Interviewer: A lone tryptophan sits in the site on this target, a DUF4333 domain-containing protein from Solirubrobacterales. The binder is an antibody Fv, numbered sequentially along each chain.

Target: MTTRFAVSLLAVAALGLGGCSAEVSTGKTVNTDKAEESIGASLSEQLGGTVTVTCPDDVEAKKGDTFTCDAKGSDGRTGTVNVTQKDDDGNISWKLG

Starting heavy and light chains: VH: QVQLVESGGGVVQPGRSLRLSCAASGFTVSDYNMHWVRQAPGKGLEWVALILRTGGITYYADSVKGRFTISRDNSKNTVYLQVNTLRAEDTALYYCAREEYELYSYPHSPLAYWGQGTLVTVSS VL: QSVLTQPPSVSAAPGQMVTISCSGSSSNSINFFISWYQHLPGTAPKLLIYDDDERASGIPDRFSGSKSGTSVTLGITGLQTGDEADYYCGTRDFILHAVVFGGGTKLTVL

Co-folded model of the target and the binder:
């Protein structure tokens, strides 16, 4: 049985209230399926083939946080997409590394 | 300096065709995504067509798909819009525009440069 | 399918301020960023703002853009009679491979 660890509450939870850094989901995640589709569509236009983008699941929406996605072209070339979150609502900027 | 000059508009009957031209100077058309945008009398701006710099792939608004064809001639540095089977609702001022964006990143993609337009009037 | 909504008109006296809103959805709800265009009668449309709040080259700072939640706003301060024009928001939709414009807002300076 897999249980997510969380902490949310005070440093008190982190200070040993029996693991009561209760994992509190703030509710919002980045729509990474839409990010994959959007980044892939844009790179496909720019590069002239089909680019498939794979991003992590379950990314918390948080301004300033970053994550990476993998890009793969139809020609077999690969790259890393560096994503920066612009707000707490899942808006992003990105750059192919 | 970047310049776009449209031509080829005119008064035509429904069902007829025209070829619109967008002559570019100050840049090479095949280096940029190029668009046609139109404005019917008393209406707002309506995007019509796009030709991608990469591969020359084309896309169209649903309202014109199957009737209009965007193309380019790199030797003349010119973008074309062939407008076939014209209807009254195609009456508009047709603009050519150049898309700006940064390669390999989130493309900001504004239409930063526009021509002055060429008028197509479809009347019986 | 993408739709951008603007008020049909706004007005204010010379020297005053107006704001014009643009709200909507896009097939690409991530990277939803707006450009603003000024369209003076008899001229080409002119880019004012891109990426929600970046001023295009040569545009005076009395034109500004901002974003709050799902709404993007063009602000114009120190209104001049020459600002009387139609204003359009627009966005590039990479899923549909298209550009979507709002319906336009007519600014009257009285």
């Amino acid at each position: 049985m897999t249980t997510r660890f969380a902490v949310s509450l005070l440093a008190v939870a982190a200070l040993g209230l029996g693991g009561c850094s209760a994992e509190v989901s703030t509710g919002k995640t980045v729509n990474t399926d839409k990010a994959e589709e959007s980044i892939g569509a844009s790179l496909s236009e720019q590069l002239g083939g089909t680019v498939t983008v794979t991003c992590p699941d379950d990314v918390e929406a948080k301004k300033g946080d970053t994550f990476t996605c993998d890009a793969k072209g139809s020609d077999g070339r690969t790259g890393t997409v560096n994503v920066t979150q612009k707000d707490d609502d899942g808006n992003i900027s990105w750059k192919l590394g | 300096q970047v310049q776009l000059v449209e031509s080829g508009g005119g008064v035509v009957q429904p069902g007829r065709s025209l070829r619109l031209s967008c002559a570019a100077s100050g840049f090479t058309v095949s280096d940029y995504n190029m668009h046609w945008v139109r404005q019917a009398p008393g209406k707002g701006l309506e995007w019509v067509a796009l030709i991608l710099r990469t591969g020359g792939i084309t896309y169209y608004a649903d309202s014109v798909k199957g009737r209009f064809t965007i193309s380019r001639d790199n030797s003349k540095n010119t973008v074309y819009l062939q407008v076939n089977t014209l209807r009254a609702e195609d009456t508009a001022l047709y603009y050519c525009a150049r898309e700006e964006y940064e390669l390999y990143s989130y493309p900001h993609s504004p239409l930063a440069y526009w021509g002055q337009g060429t008028l197509v009037t479809v009347s019986s | 399918q993408s739709v951008l909504t603007q008020p049909p008109s706004v007005s204010a006296a010379p020297g005053q301020m107006v704001t014009i809103s643009c709200s909507g959805s896009s097939s690409n709800s991530i990277n939803f960023f707006i450009s603003w265009y000024q369209h003076l009668p008899g001229t080409a449309p002119k880019l004012l703002i891109y990426d929600d709040d970046e001023r295009a080259s040569g545009i005076p700072d009395r034109f500004s853009g901002s974003k709050s939640g799902t709404s993007v706003t063009l602000g114009i301060t120190g209104l001049q009679t020459g600002d009387e024009a139609d204003y359009y928001c627009g966005t590039r939709d990479f899923i549909l491979h298209a550009v979507v414009f709002g319906g336009g807002t007519k600014l009257t300076v009285l």

How do they meet?

Designer: Heavy CDR3 pairs its backbone with the target strand carrying that tryptophan, Trp94, while both chains touch the helix bearing Glu45 and Gln46. All structures and outcomes here are computed predictions, with nothing measured in a lab.

Interviewer: The first candidate mutates heavy leucine 52 to phenylalanine, tyrosine 101 to tryptophan and tyrosine 106 to glycine, plus light phenylalanine 33 to leucine. The originals touch target Glu45, Gln46, Trp94 and Lys86, respectively.

Designer: Predicted affinity falls sharply. Heavy Trp101 and light Leu33 lose their contacts, and heavy Gly106 keeps only its backbone bond. Lost packing probably costs most.

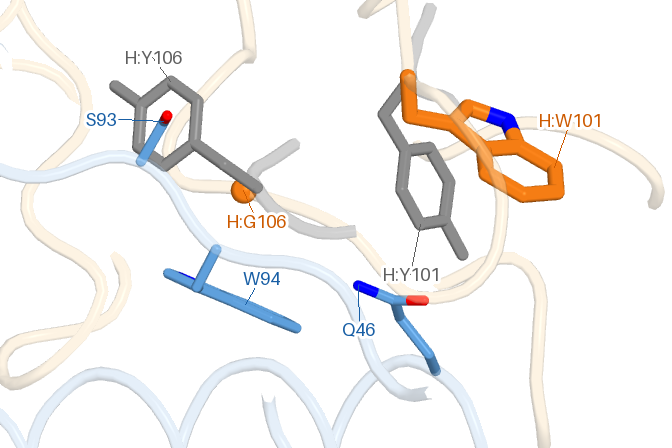
Heavy tyrosine 106 to glycine and tyrosine 101 to tryptophan near target Gln46 and Trp94, with old side chains gray, new ones orange and target residues blue. In every panel, a dashed line is a polar contact in that particular model; the description keeps to bonds found in a majority of the models.

Interviewer: What about heavy threonine 54 to leucine, glycine 55 to arginine, histidine 108 to lysine and alanine 112 to aspartate? Only the threonine makes steady contact, along target residues 46 to 48.

Designer: The set is expected to enhance affinity and becomes the best design so far. Heavy Leu54 rests on target Leu47, and salt bridges link heavy Glu102 to target Lys95 and light Asp51 to target Lys86. The benefit may be indirect.

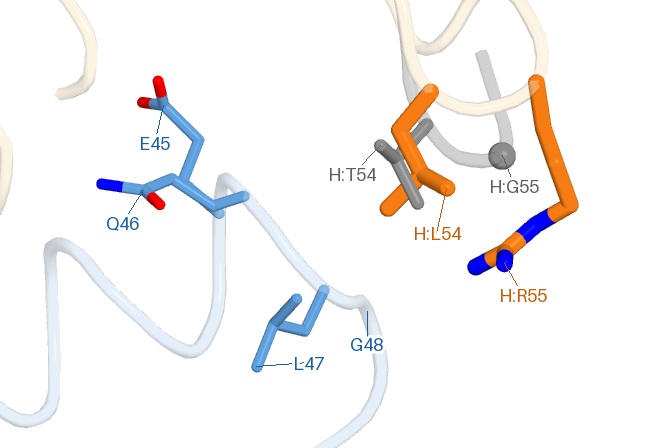
Heavy threonine 54 to leucine and glycine 55 to arginine, with target Glu45 through Gly48.

Interviewer: On that background, take heavy serine 105 to phenylalanine, tyrosine 106 to lysine and proline 107 to alanine, plus light serine 29 to glutamine. The heavy trio contacts target Ser42, Gln46, Ser93 and Trp94; the light serine is free.

Designer: That is expected to hurt. Backbone bonds to target Gln46, Trp94 and Leu96 disappear, suggesting the loop no longer pairs with the strand.

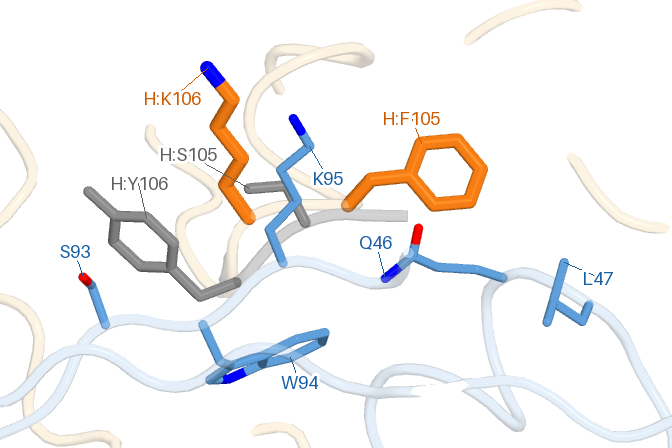
Heavy serine 105 to phenylalanine and tyrosine 106 to lysine, with target Gln46, Trp94 and Lys95.

Interviewer: And heavy tyrosine 106 to valine alone? The tyrosine lies against target Ser93 and Trp94.

Designer: It is inferior by the score. Valine keeps both contacts and the backbone bond, though heavy Glu102 loses its salt bridge. Perhaps a short, branched side chain covers this surface less well.

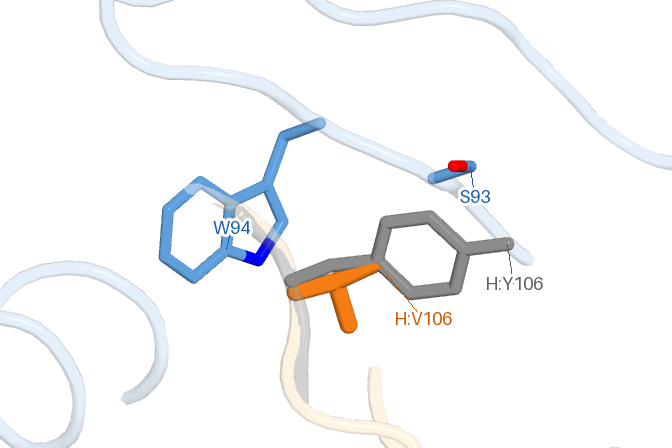
Heavy tyrosine 106 to valine, with target Ser93 and Trp94.

Interviewer: Suppose we mutate that heavy tyrosine 106 to phenylalanine, with light phenylalanine 33 to lysine and histidine 97 to glutamine. Light Phe33 grazes target Lys86, and His97 hydrogen-bonds to target Glu45.

Designer: Predicted affinity drops steeply. The complex cannot be modelled with confidence, so contacts offer no explanation.

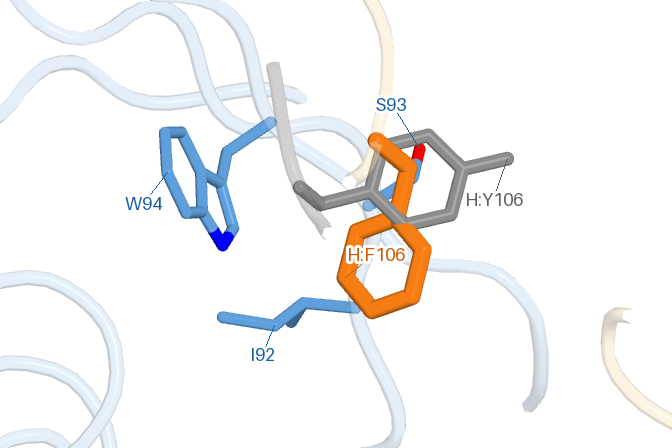
Heavy tyrosine 106 to phenylalanine, overlaid on the earlier pose, with target Ile92, Ser93 and Trp94.

Interviewer: Another candidate combines heavy leucine 103 to glutamine, tyrosine 104 to phenylalanine and tyrosine 106 to phenylalanine with light aspartate 51 to valine. Leu103 brushes target Gln46, the tyrosines cover target Leu47, Leu96 and Trp94, and the aspartate pairs with target Lys86.

Designer: This is expected to reduce affinity. Both phenylalanines preserve the tyrosines' contacts, but the salt bridges to target Lys86 and Lys95 vanish, which may contribute.

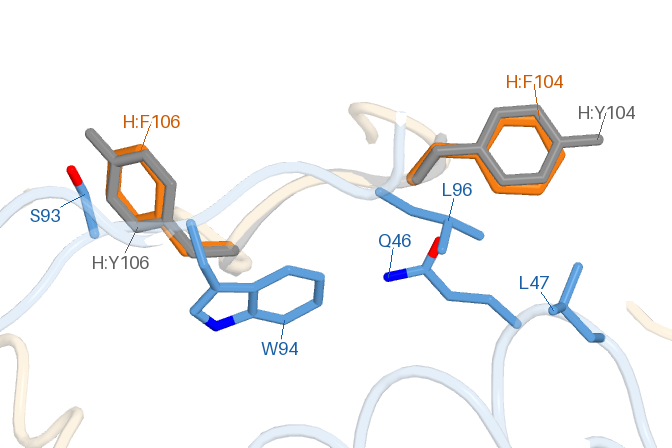
Heavy tyrosines 104 and 106 to phenylalanine, with target Leu47, Trp94 and Leu96.

Interviewer: How about heavy leucine 52 to isoleucine and tyrosine 106 to methionine, plus light isoleucine 34 to proline? The first touches target Glu45, the second Ser93 and Trp94, the third nothing steadily.

Designer: Predicted affinity rises, making this the best design so far. Those contacts persist, heavy Arg55 bonds to target Glu45's backbone, and heavy Leu103 settles against target Gln46, although the same salt bridges go. Flexible, nonpolar methionine may fit the tryptophan well, but no mutation is isolated.

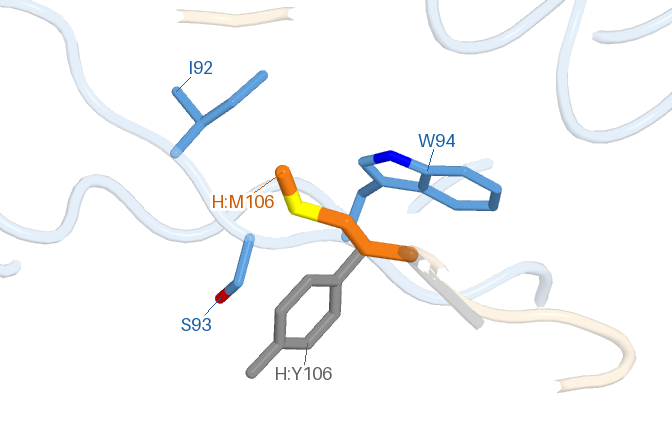
Heavy tyrosine 106 to methionine, with target Ile92, Ser93 and Trp94.

Interviewer: From there, what does heavy methionine 106 to asparagine do at target Ser93 and Trp94?

Designer: It is expected to hurt badly. Asparagine still touches both, but its side chain bonds to Trp94's backbone in place of the backbone pairing. A short polar group probably replaces nonpolar packing poorly.

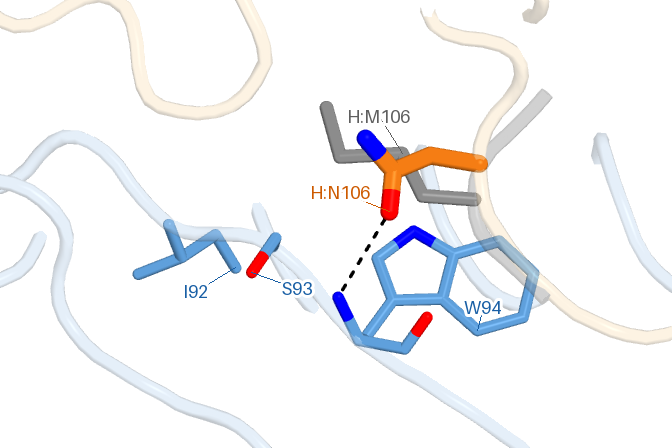
Heavy methionine 106 to asparagine, with target Ile92, Ser93 and Trp94.

Interviewer: Consider heavy tyrosine 104 to isoleucine, with light serine 29 to lysine and phenylalanine 94 to tryptophan. These contact target Leu47 and Leu96, Asn91, and Ser42 and Glu45, respectively.

Designer: The candidate is far inferior by the score. Heavy Ile104 keeps its backbone bonds but stops packing on the leucines, and light Lys29 loses the serine's hydrogen bond. Either could matter.

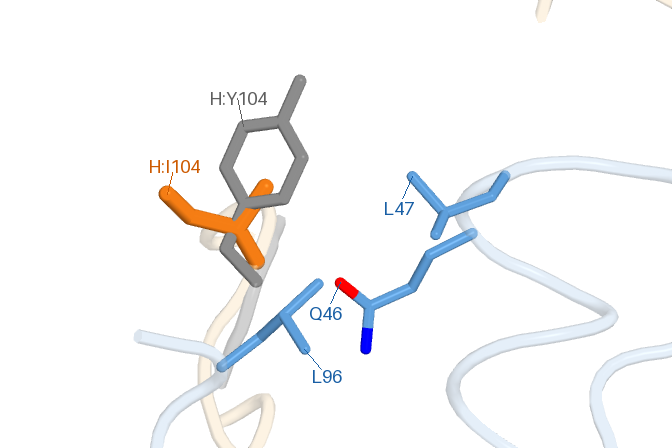
Heavy tyrosine 104 to isoleucine, with target Gln46, Leu47 and Leu96.

Interviewer: And heavy isoleucine 52 to lysine and leucine 103 to asparagine, plus light isoleucine 95 to glutamate? They rest on target Glu45, Gln46 and Glu37, in that order.

Designer: Predicted affinity falls a long way. Heavy Lys52 forms a salt bridge with target Glu45, and light Glu95 with target Lys34, but packing on Gln46 and Glu37 fades. Charge pairs, which compete with water, apparently fail to compensate.

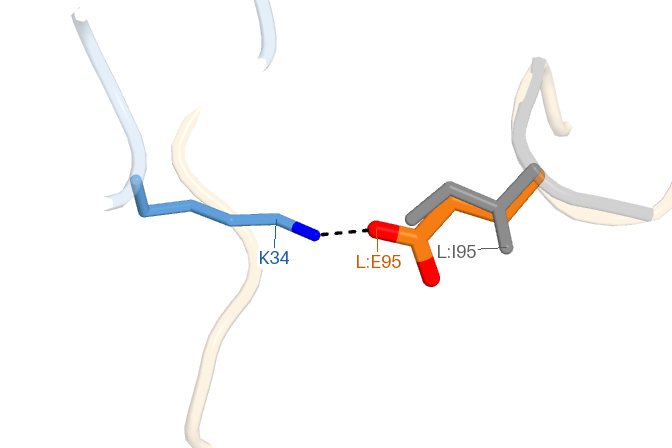
Light isoleucine 95 to glutamate near target Lys34, with the old binder overlaid on the new pose.

Interviewer: What of heavy tyrosine 104 to phenylalanine and serine 105 to asparagine, with light serine 29 to arginine? The heavy pair bonds to target Gln46, the light serine to target Asn91.

Designer: They are expected to reduce affinity greatly. The heavy contacts survive, but light Arg29 loses Asn91 and light Ile30 loses its bond to target Ser38, hinting at a disturbed light CDR1.

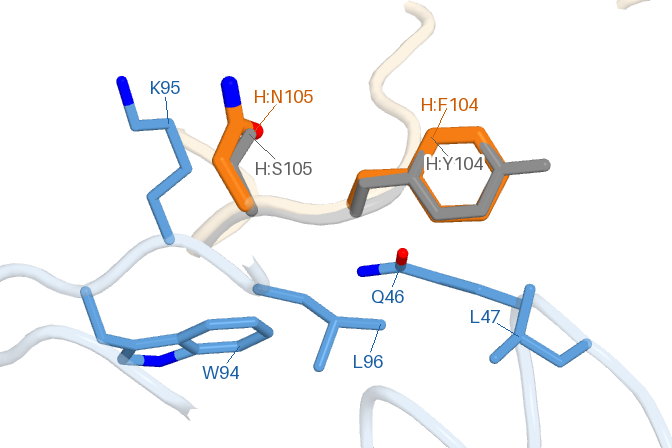
Heavy tyrosine 104 to phenylalanine and serine 105 to asparagine, with target Gln46, Lys95 and Leu96.

Interviewer: Heavy proline 107 nestles against target Ser42 and Trp94. What if we mutate it to glutamate?

Designer: Predicted affinity falls. The pose shifts, glutamate touches target Ser93 instead, and heavy Ser105 releases target Gln46. Proline's rigid, nonpolar ring probably helps seat the loop.

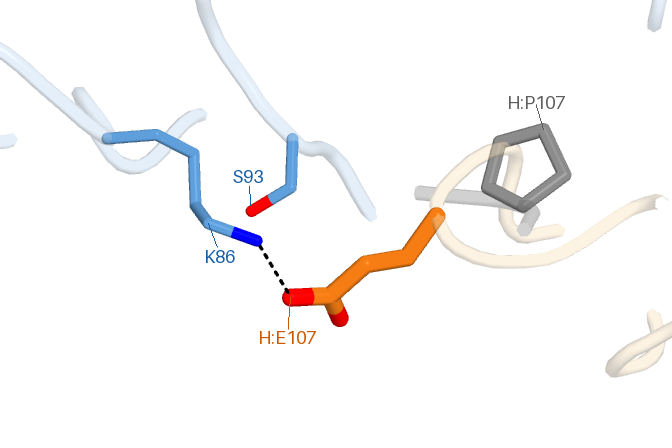
Heavy proline 107 to glutamate near target Lys86 and Ser93, with the old binder overlaid on the new pose.

Interviewer: And heavy serine 109 to alanine? The serine has no steady target contact.

Designer: It is superior by the score and carries forward as the best design so far. Alanine makes no steady contact either, and heavy Arg55 loses its bond to target Glu45, so contacts don't explain the gain.

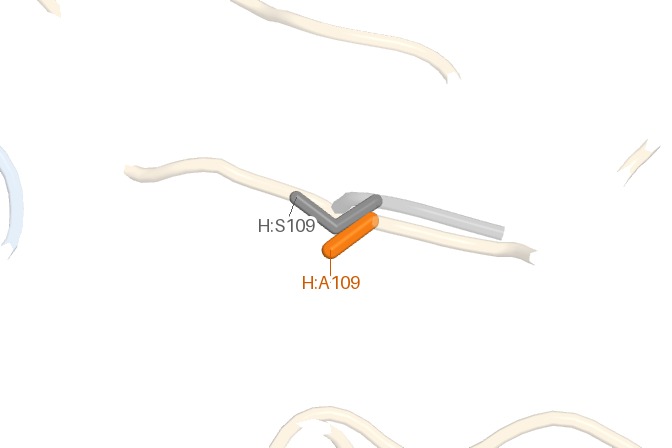
Heavy serine 109 to alanine, with no target residue near enough to draw.

Interviewer: Now take heavy tyrosine 104 to glycine and methionine 106 to asparagine, plus light serine 29 to valine and isoleucine 95 to serine. The heavy pair covers the target's leucines and Trp94, Ser29 bonds to target Asn91, and Ile95 touches target Glu37 and Ser38.

Designer: That is expected to hurt severely. The strand pairing holds, but leucine packing at heavy 104 goes and both light contacts dwindle. Backbone bonds alone seem insufficient.

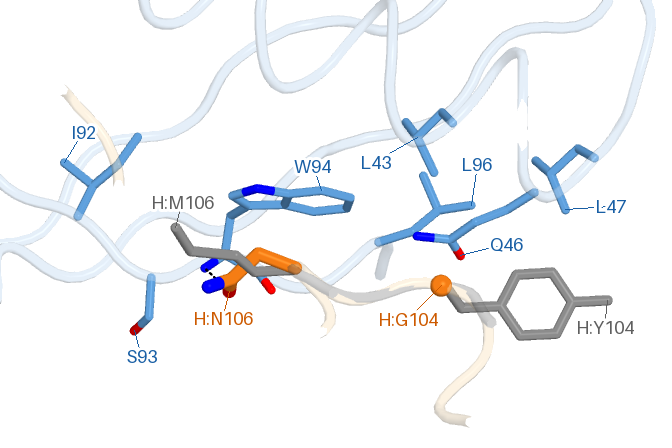
Heavy tyrosine 104 to glycine and methionine 106 to asparagine, with target Leu47, Trp94 and Leu96.

Interviewer: What about heavy leucine 103 to proline, methionine 106 to asparagine and lysine 108 to phenylalanine, with light isoleucine 95 to glycine? Leu103 touches target Gln46, Met106 and Ile95 sit as before, and Lys108 is free.

Designer: Predicted affinity plunges. The pose moves, and heavy Pro103 and light Gly95 only skim the helix, probably compounding the asparagine's cost.

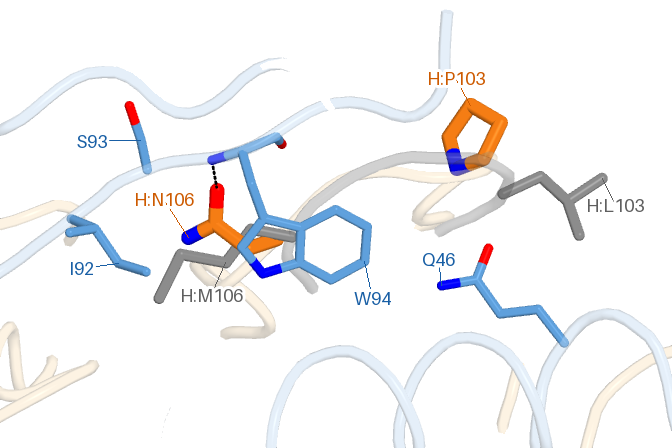
Heavy methionine 106 to asparagine and leucine 103 to proline, with target Gln46 and Trp94.

Interviewer: And heavy asparagine 33 to serine and methionine 106 to asparagine, with light serine 29 to alanine and arginine 92 to lysine? Asn33 grazes target Glu45, Arg92 pairs with it, and the others contact target Trp94 and Asn91.

Designer: It is much inferior by the score. Light Lys92 keeps the salt bridge, but Ala29 loses the Asn91 bond. Heavy Asn106, already costly alone, is a likely contributor.

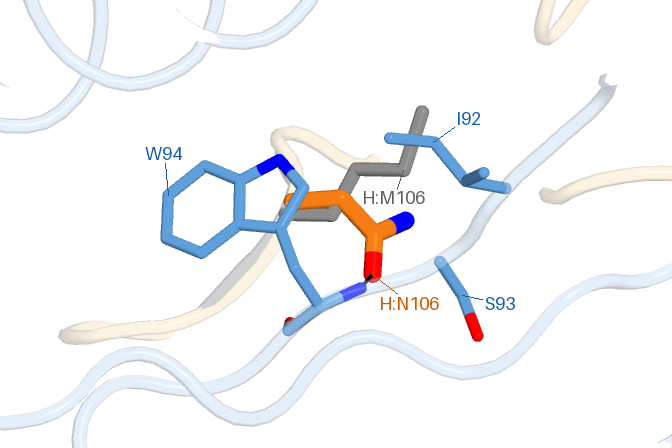
Heavy methionine 106 to asparagine, with target Ile92, Ser93 and Trp94.

Interviewer: Which design comes out best overall?

Designer: The one with heavy Ile52, Leu54, Arg55, Met106, Lys108, Ala109 and Asp112, plus light Pro34. Its modelled interface is confident, and its predicted affinity is far above the start.

Final sequences: VH: QVQLVESGGGVVQPGRSLRLSCAASGFTVSDYNMHWVRQAPGKGLEWVALIIRLRGITYYADSVKGRFTISRDNSKNTVYLQVNTLRAEDTALYYCAREEYELYSMPKAPLDYWGQGTLVTVSS VL: QSVLTQPPSVSAAPGQMVTISCSGSSSNSINFFPSWYQHLPGTAPKLLIYDDDERASGIPDRFSGSKSGTSVTLGITGLQTGDEADYYCGTRDFILHAVVFGGGTKLTVL

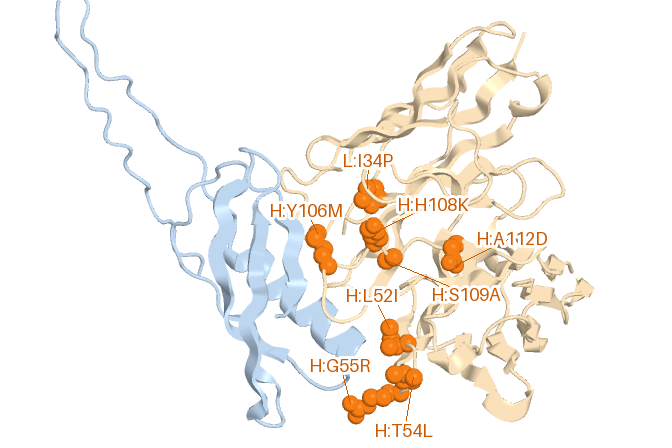
The final complex, target pale blue and binder pale orange, with changed side chains as orange spheres.

Interviewer: So what does this target want?

Designer: The predictions favor a heavy CDR3 whose backbone bonds to target Gln46, Trp94 and Leu96. They favor tyrosine at heavy 104 over the target's leucines, a long nonpolar side chain at 106 against Trp94, and proline at 107. The best designs also keep aliphatic residues at heavy 52 and 103 and light 95 against the helix, light Arg92 paired with target Glu45, and light Ser29 near target Asn91, though the evidence there comes from combined mutations. The predictions disfavor asparagine or valine at heavy 106, glutamate at 107, and trading helix packing for charge pairs.